Designing a minibinder against a Streptomyces TnsA-like endonuclease subunit

The starting design is a 63-residue, three-helix minibinder set against the TnsA-like heteromeric transposase endonuclease subunit from Streptomyces. All structures and outcomes here are computed, and no experiment backs any statement about binding.

Target sequence: MGGASVHLRQVDVRFVGPDGVMVQRPWRSAVGGLCLMECPMVRSFPLRRGRRLAPGWWWSATTSHLVGYGSAAMRDAVMMLDQDPQVTGMVSRPVELVWEEGGRTVTHAPDLAVALVDGSIHLVDCPGSSGPSARLASRARVASLCAQDVGWEHRFADAADPVALANGRWLSVYRHPRCSAGIPAARLREAFASPIALFEGALRLGDPIATLPAVYHGLWHGLLSMAWDHVLSEETPVVAVPARRRREGARR

Starting binder: MTREEFYRNLEKSFQNFKAALEDDGMNLSIEESYERFKESFSLDKRPGYPGLFERLRREVFGE

In silico complex, binder last:
């Protein structure tokens, strides 16, 4: 079970309702009515002097909305989630949990809420590469208790493979719809029908100044496949992911 | 391909790239945006191997 001496009945949730008003209610009273994916951030991420990489905004190709992040580790997690085909939604800090320990108010706002294709919800905290601090781990146990109560899951973002992160950062600008450059998915699939070097496929499509952006876009969105654990190069083998079989609904 | 076609394709691709950076809330200078754009076409970093832009420029301009 979750948090050491904290009982679920002692935990409130703070969130911004649809009318823009901050609400604090007992977790069990409020959670059934939350439209979690529509909750704005309960608190912005603080700016710190001398920090250049965070906080910031990530435009999500999954949701077409901005997702705030407060650290480089959180940015990397948001990037990998936005690329992940199992993810259908994500929002940063949609709720803050509030409880008491030893007469002191303690709070925790999980970094992200993530919706998956199977309908499950994950509350996600994004520690750095050394893992969660004791303070974060303690507060995360309360978040886990709350999540489990309603059939959700709390987890820490996994440490991503550094090569996959580098490839993701390389491709990430090209996730934007404008970077598909008007090249239809069917043409991408034809050019890469059998495994072929990335640059050779781009040449089959036309002038690489125009077609490499479309290839990168296809790789980001899973229309094209490669080994993400090897550094991208012109020679990277790329192959199209087969179109859905007959009678499939539109899902990507 | 002609010189005119090369620069037309380059301009279109760069403007799309720059607009995508702006969608992320990045307000980089045109120079910084262009350097990042050029880097996205420089997949092979082997010593002595010219980047894609240099190869295409040589093909188009006969250098």
């Amino acid at each position: 079970m979750g948090g050491a001496s904290v009982h679920l009945r002692q935990v409130d949730v703070r969130f911004v309702g649809p009318d823009g008003v901050m609400v604090q209610r007992p977790w069990r009273s409020a959670v059934g009515g939350l439209c979690l994916m529509e909750c704005p951030m309960v608190r912005s991420f603080p700016l710190r002097r001398g920090r250049r990489l965070a906080p910031g905004w990530w435009w999500s190709a999954t949701t077409s909305h901005l997702v705030g992040y407060g650290s480089a580790a959180m940015r990397d997690a948001v990037m990998m989630l936005d690329q992940d085909p199992q993810v259908t939604g994500m929002v940063s800090r949609p709720v803050e949990l509030v409880w008491e320990e030893g007469g002191r108010t303690v709070t925790h706002a999980p970094d992200l809420a993530v919706a998956l294709v199977d309908g499950s919800i994950h509350l996600v905290d994004c520690p750095g590469s050394s893992g969660p601090s004791a303070r974060l781990a303690s507060r995360a146990r309360v978040a886990s208790l709350c999540a489990q109560d309603v059939g959700w899951e709390h987890r820490f973002a996994d440490a991503a493979d550094p090569v996959a992160l580098a490839n993701g950062r390389w491709l990430s600008v090209y996730r934007h719809p404008r970077c598909s450059a008007g090249i239809p998915a069917a043409r991408l699939r034809e050019a890469f029908a059998s495994p072929i070097a990335l640059f050779e496929g781009a040449l089959r499509l036309g002038d690489p100044i125009a077609t490499l952006p479309a290839v990168y876009h296809g790789l980001w969105h899973g229309l094209l496949s490669m080994a993400w654990d090897h550094v991208l190069s012109e020679e990277t083998p790329v192959v199209a992911v087969p179109a859905r079989r007959r009678r499939e609904g539109a899902r990507r | 391909m002609t010189r005119e076609e090369f620069y037309r394709n380059l301009e279109k691709s760069f403007q799309n790239f720059k607009a995508a950076l702006e969608d992320d809330g990045m307000n980089l200078s045109i120079e910084e945006s262009y350097e990042r754009f050029k880097e996205s076409f420089s997949l092979d970093k082997r010593p002595g191997y010219p980047g894609l832009f240099e190869r295409l420029r040589r093909e188009v301009f006969g250098e």

Binder residues Leu10, Phe41, Phe53 and Leu56 gather around the target's Ile209, while binder Phe17 lies against Val173 and Tyr174. At the end of helix 1, the binder's Asp23 and Asp24 form salt bridges with the target's Arg178 and Arg175. All mutations are in the binder, and residues numbered above 63 belong to the target. Each round modifies the running best, initially this design, and is compared with it.

1. Problem: What follows from changing asparagine 9 to leucine, leucine 10 to asparagine and leucine 52 to methionine? Solution: The combination is computed to be unfavorable and is dropped. Asn9 originally hydrogen-bonds to Asp207, Leu10 rests on Ile209, and Leu52 meets Phe199. The variant has no reliable placement. A polar group beside greasy Ile209 may be costly, but the mutations cannot be judged separately.

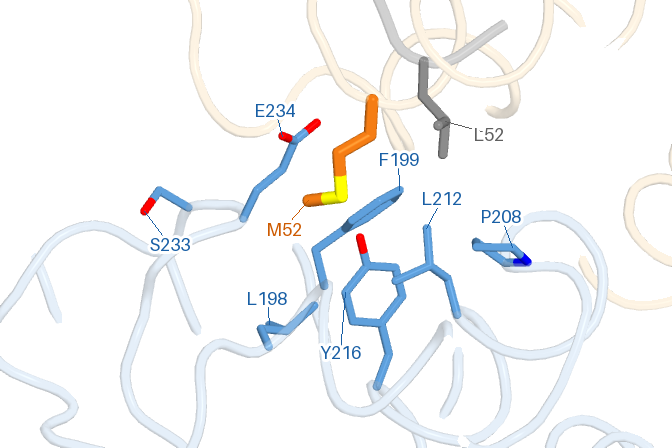
Leucine 52 to methionine near Phe199 and Leu212, with the old side chain gray, the new one orange and target residues blue. The close-ups each come from a single predicted structure, whose polar contacts are dashed; only those that persist from model to model count as bonds in the text.

2. Problem: How does serine 42 to arginine, in the loop after helix 2, fare? Solution: It is predicted to stabilize the complex greatly and becomes the running best. Serine only grazes Trp170, whereas arginine lies against it, plausibly because a long, positively charged side chain suits an aromatic ring. Binder Phe6 also gains contact with Asp207, and Tyr49 with Ile209.

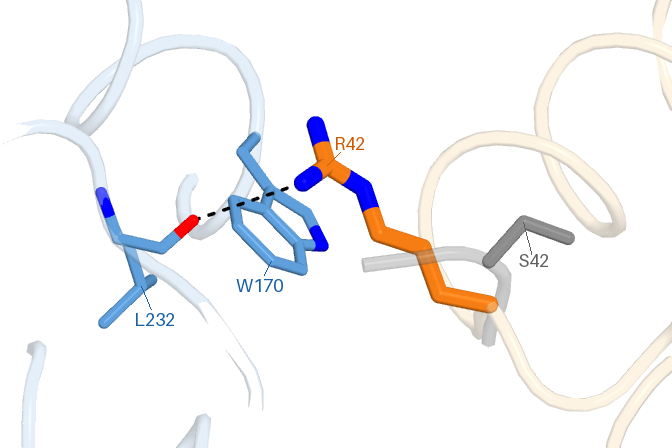
Serine 42 to arginine beside Trp170 and Leu232.

3. Problem: What about aspartate 23 to glutamine, serine 40 to arginine and phenylalanine 41 to threonine? Solution: Together they are predicted to be very damaging and are discarded. In the running best, Asp23 pairs with Arg178, Ser40 hydrogen-bonds to Tyr174, and Phe41 covers Ile209, Leu212 and Pro213. The variant's position is uncertain, and lost charge, crowding or reduced hydrophobic cover could each contribute.

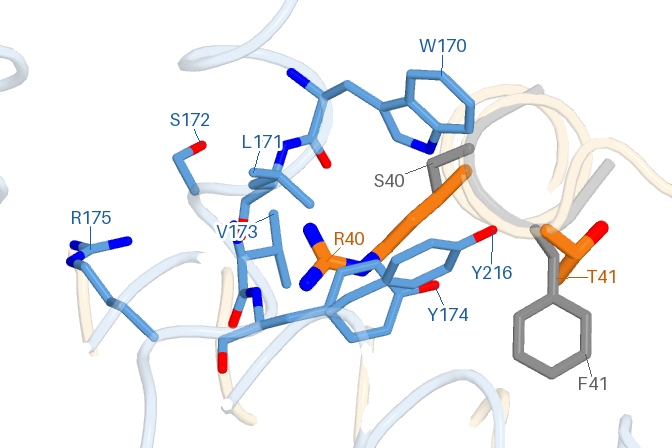
Phenylalanine 41 to threonine and serine 40 to arginine, overlaid on the earlier pose near Trp170, Tyr174 and Tyr216.

4. Problem: How does helix 1 respond to phenylalanine 17 to tryptophan, alanine 19 to glycine and alanine 20 to isoleucine? Solution: The set is computed to be highly unfavorable and is not kept. The original residues fit against Val173, Tyr174, His176 and Arg178, while the variant finds no dependable pose. Extra bulk may crowd this patch, and glycine may loosen the helix.

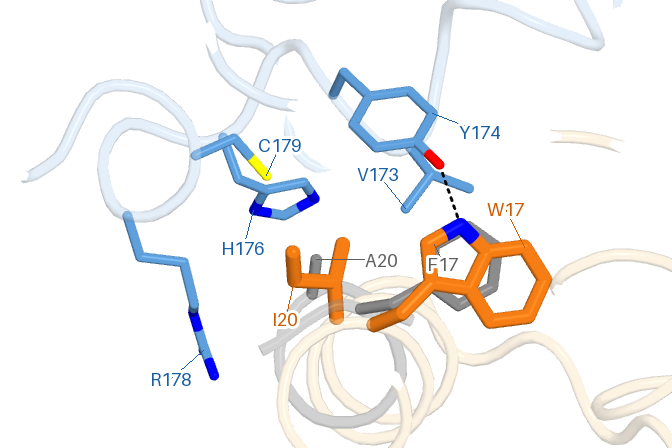
Alanine 20 to isoleucine and phenylalanine 17 to tryptophan near Val173, Tyr174, His176 and Arg178.

5. Problem: What does leucine 52 to phenylalanine do in helix 3? Solution: It is predicted to destabilize the complex, so leucine stays. Leucine here only brushes Ile209, while the ring reaches Phe199 and Leu212, and binder Phe53 gains contact with Ile209. However, the contacts of binder Phe6 with Asp207 and Tyr49 with Ile209 disappear, suggesting that local gains come at a cost elsewhere.

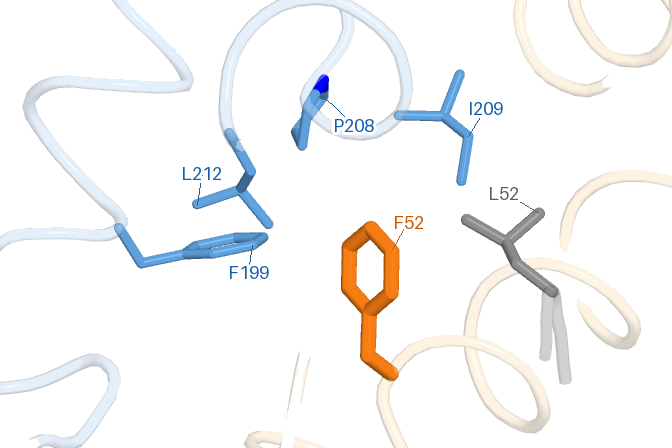
Leucine 52 to phenylalanine near Phe199, Ile209 and Leu212, with the old binder overlaid on the new pose.

6. Problem: What is the effect of phenylalanine 37 to leucine in helix 2? Solution: This mutation is predicted to be severely damaging and is set aside. Phe37 makes only glancing contact with Tyr174, yet the variant cannot be placed with confidence. So small a contact hardly explains the result; the ring may support the binder's own fold.

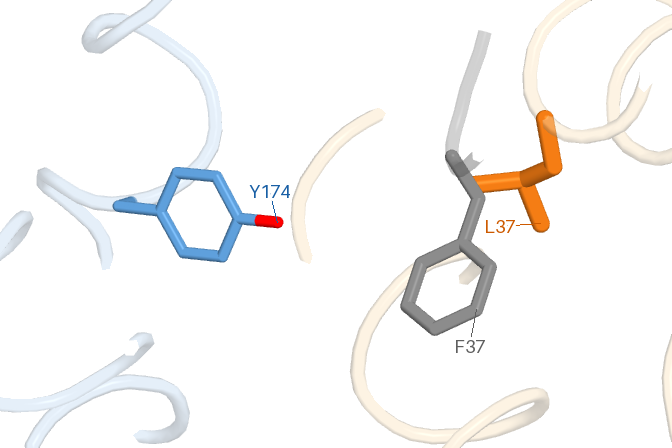
Phenylalanine 37 to leucine beside Tyr174, overlaid on the earlier pose.

7. Problem: And serine 13 to leucine, midway along helix 1? Solution: The computed effect is strongly unfavorable, and serine remains. Its hydrogen bond to the Ile209 backbone gives way to leucine packing against Ile209 and Pro213. Binder Phe53 gains contact with Ile209, but Ala20 loses its backbone hydrogen bond to His176. A small polar residue seems to suit this spot better than hydrophobic bulk.

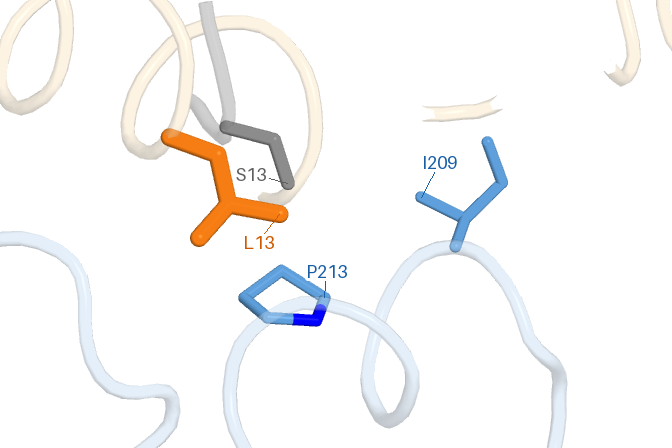
Serine 13 to leucine next to Ile209 and Pro213.

8. Problem: What comes of leucine 10 to phenylalanine, alanine 20 to asparagine and aspartate 23 to asparagine? Solution: They are predicted to destabilize the complex greatly and are abandoned. Phe10 still meets Ile209, and Asn20 trades alanine's His176 contacts for hydrogen bonds to Arg178 and the Val173 backbone. Asn23 touches the target's Trp59 but loses the His176 hydrogen bond and the Arg178 salt bridge. The missing charge is a plausible but unisolated cause.

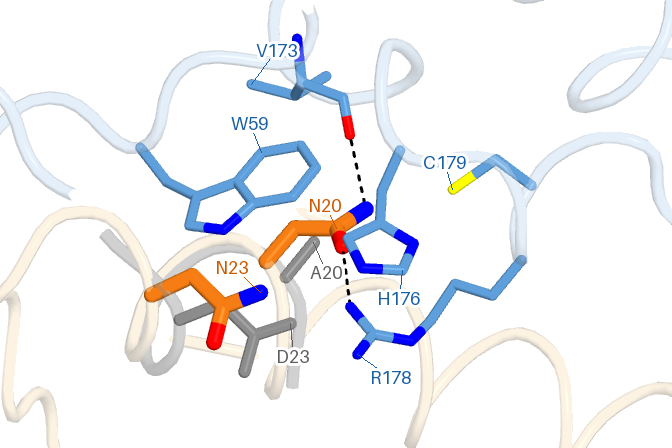
Alanine 20 to asparagine and aspartate 23 to asparagine near the target's Trp59, Val173, His176 and Arg178.

9. Problem: How do leucine 21 to arginine, aspartate 23 to glutamate and arginine 46 to asparagine perform? Solution: The prediction is that they are very damaging, and none is retained. Beforehand, Leu21 skims Val173, Asp23 pairs with Arg178, and Arg46 lies on Phe199 while pairing with Glu234. No trustworthy pose emerges afterward. Glutamate keeps the negative charge at 23, but its greater length or either accompanying mutation could be responsible.

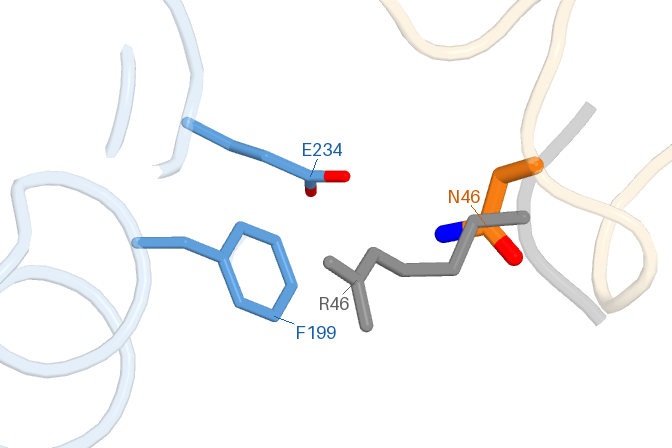
Arginine 46 to asparagine near Phe199 and Glu234, overlaid on the earlier pose.

10. Problem: What happens with methionine 26 to glutamate, in the loop after helix 1? Solution: It is predicted to be tolerated, with essentially no change, and the running best stands. Neither side chain keeps a lasting contact with the target, which probably explains why the added charge matters so little.

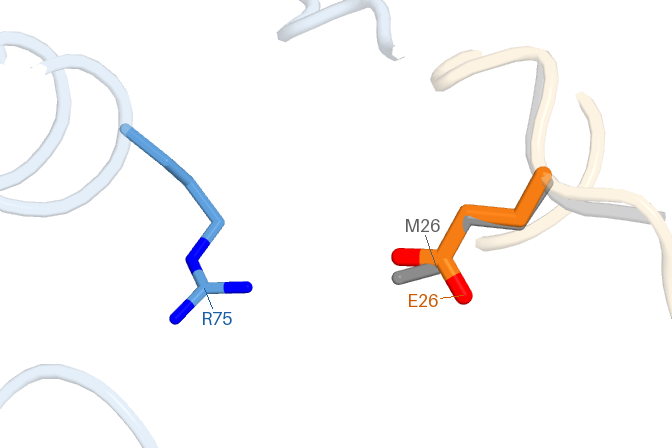
Methionine 26 to glutamate, shown with the target's Arg75.

11. Problem: Where do asparagine 16 to serine, phenylalanine 17 to methionine and phenylalanine 37 to tryptophan lead? Solution: This trio is computed to be very unfavorable and goes no further. In the running best, Phe17 rests on Val173 and Tyr174, Asn16 grazes Arg178 and Cys179, and Phe37 brushes Tyr174. The variant's docking is unresolved. Altering both aromatic residues near Tyr174 may disturb their fit, though the blame cannot be divided.

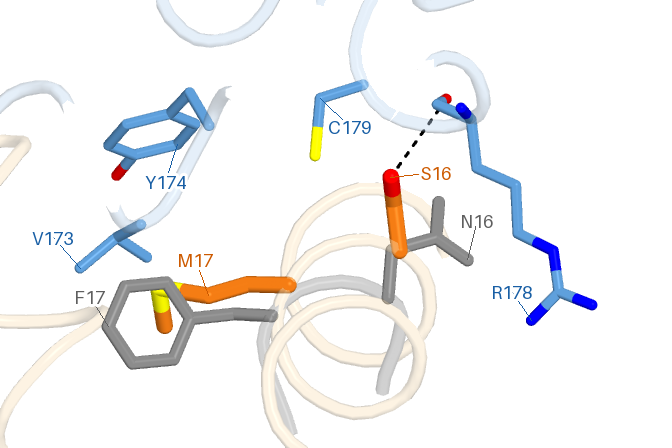
Phenylalanine 17 to methionine and asparagine 16 to serine near Val173, Tyr174, Arg178 and Cys179.

12. Problem: What does phenylalanine 6 to leucine bring, early in helix 1? Solution: It is predicted to be highly advantageous and joins Arg42 in the running best. Both side chains lie against Asp207, but binder Tyr49 now meets that residue too, and the backbone of binder Phe41 hydrogen-bonds to Tyr216. The smaller leucine may let the surrounding binder settle more closely.

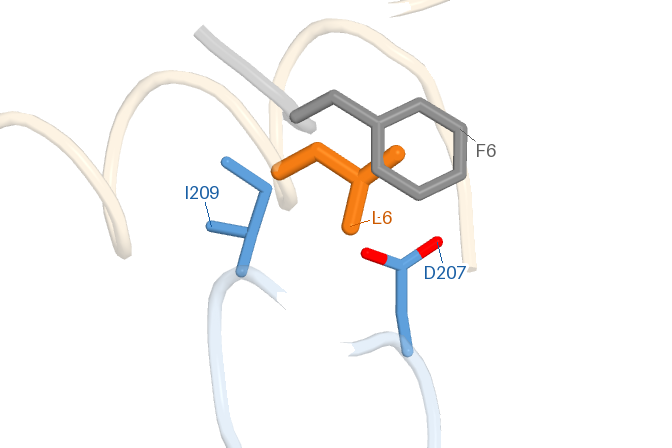
Phenylalanine 6 to leucine beside Asp207 and Ile209.

13. Problem: What results from asparagine 9 to isoleucine, phenylalanine 17 to tyrosine and phenylalanine 41 to methionine? Solution: The combination is computed to be favorable, and all three are carried forward. Ile9 sits against Ile209 and Ala210, which asparagine only skims. Tyr17 preserves the contacts with Val173 and Tyr174. Met41 keeps Ile209 and Pro213 but gives up Leu212 and the backbone hydrogen bond to Tyr216, which binder Ser40 now makes. Binder Phe53 also meets Ile209, so better hydrophobic cover there may explain the gain.

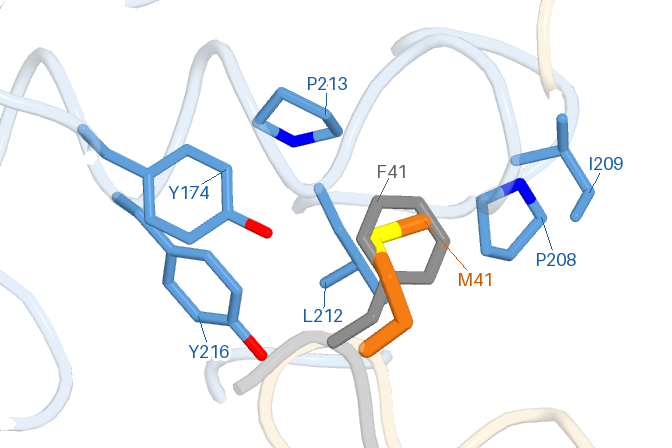
Phenylalanine 41 to methionine among Ile209, Leu212, Pro213 and Tyr216.

14. Problem: What does the reversal, tyrosine 17 to phenylalanine, show? Solution: The computed effect is neutral, and Tyr17 stays. Either ring packs against Val173 and Tyr174, so the hydroxyl appears dispensable. The previous round's gain therefore probably comes from Ile9, Met41 or both.

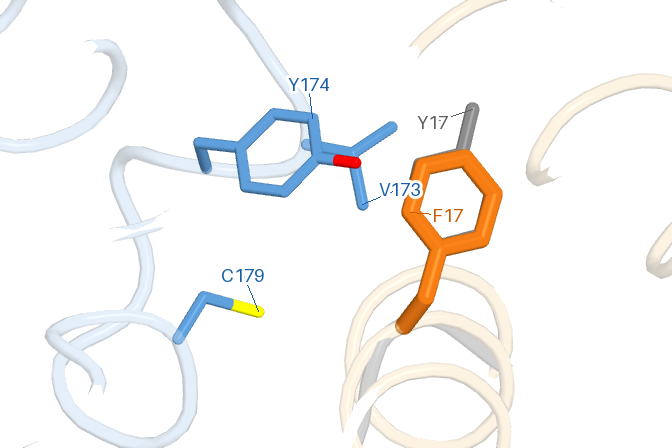
Tyrosine 17 to phenylalanine beside Val173 and Tyr174.

15. Problem: How does the binder take phenylalanine 37 to tryptophan, methionine 41 to isoleucine and phenylalanine 53 to asparagine? Solution: These mutations are predicted to destabilize the complex severely and are left behind. The binder adopts a different pose, with Ile41 on Trp170 instead of Ile209 and Pro213. Position 37 loses its light touch on Tyr174, and position 53 its contact with Ile209. Thinning the hydrophobic cluster around Ile209 may permit the shift.

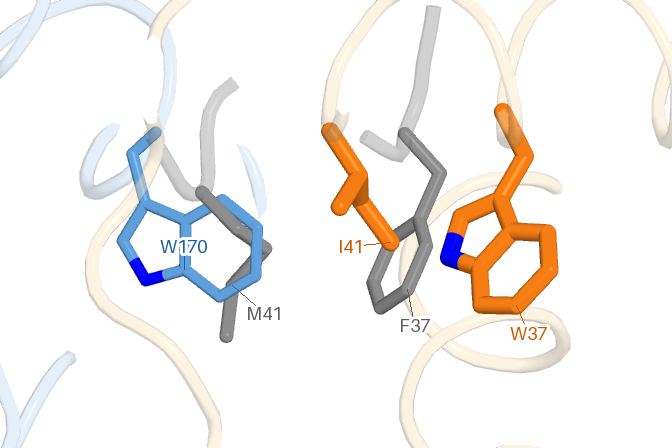
Methionine 41 to isoleucine and phenylalanine 37 to tryptophan, shown with Trp170 and with the old binder overlaid on the new pose.

16. Problem: What difference does asparagine 16 to histidine make? Solution: It is predicted to be damaging, so asparagine is kept. Asn16 lies against Arg178 and hydrogen-bonds to its backbone, whereas histidine contacts Tyr174 and Pro213. Binder Asp23 also picks up the target's Trp59, but the new packing apparently does not replace the lost hydrogen bond.

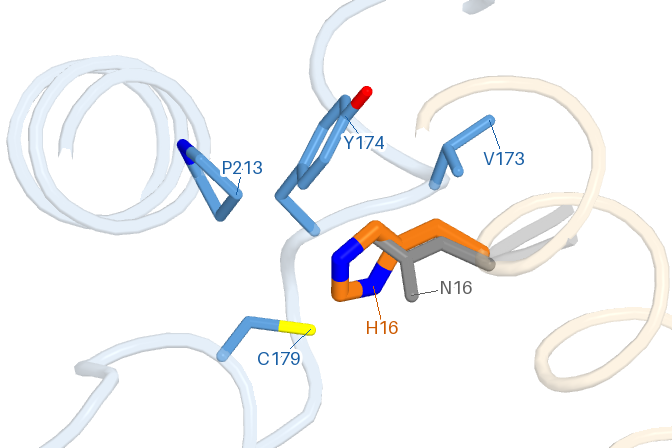
Asparagine 16 to histidine near Tyr174 and Pro213, with the old binder overlaid on the new pose.

17. Problem: What about glutamate 59 to lysine, in the binder's helix 3? Solution: The swap is predicted to be tolerated without real gain, and the running best is unchanged. Neither residue engages the target consistently, so reversing this charge probably leaves the interface undisturbed.

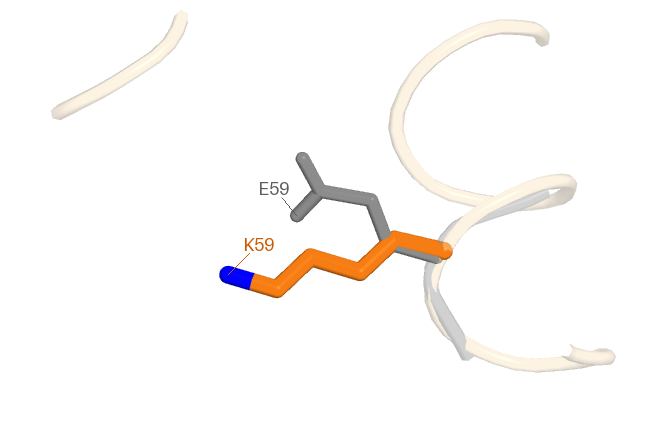
Glutamate 59 to lysine in the binder, with no target residue near enough to draw.

The overall best is the design from round 13, carrying Leu6, Ile9, Tyr17, Met41 and Arg42. It is predicted to be far more favorable than the start, and its interface is modelled with confidence.

Final binder: MTREELYRILEKSFQNYKAALEDDGMNLSIEESYERFKESMRLDKRPGYPGLFERLRREVFGE

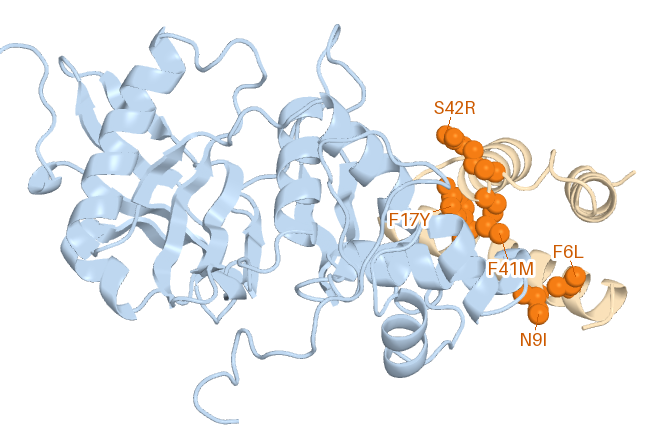
The final complex, with the target pale blue, the binder pale orange and side chains that differ from the start as orange spheres.

What does this target want from a binder? The predictions favor hydrophobic cover around its Ile209, supplied by binder Leu6, Ile9, Leu10, Met41, Leu43, Tyr49 and Phe53, with leucine preferred to phenylalanine at 6 and 52. They favor arginine at 42 against Trp170, phenylalanine or tyrosine at 17 against Val173 and Tyr174, small polar serine at 13, and asparagine at 16 for the Arg178 backbone.

The best model also pairs binder Asp23, Asp24 and Arg46 with the target's Arg178, Arg175 and Glu234, and hydrogen-bonds Ser40 to Tyr174, although none of these positions is tested alone. Binder positions 26 and 59 accept the charge changes tried. The predictions argue against replacing Phe37 despite its slight contact, and against adding bulk at 13, 16 or 52, where new packing comes at the expense of existing contacts.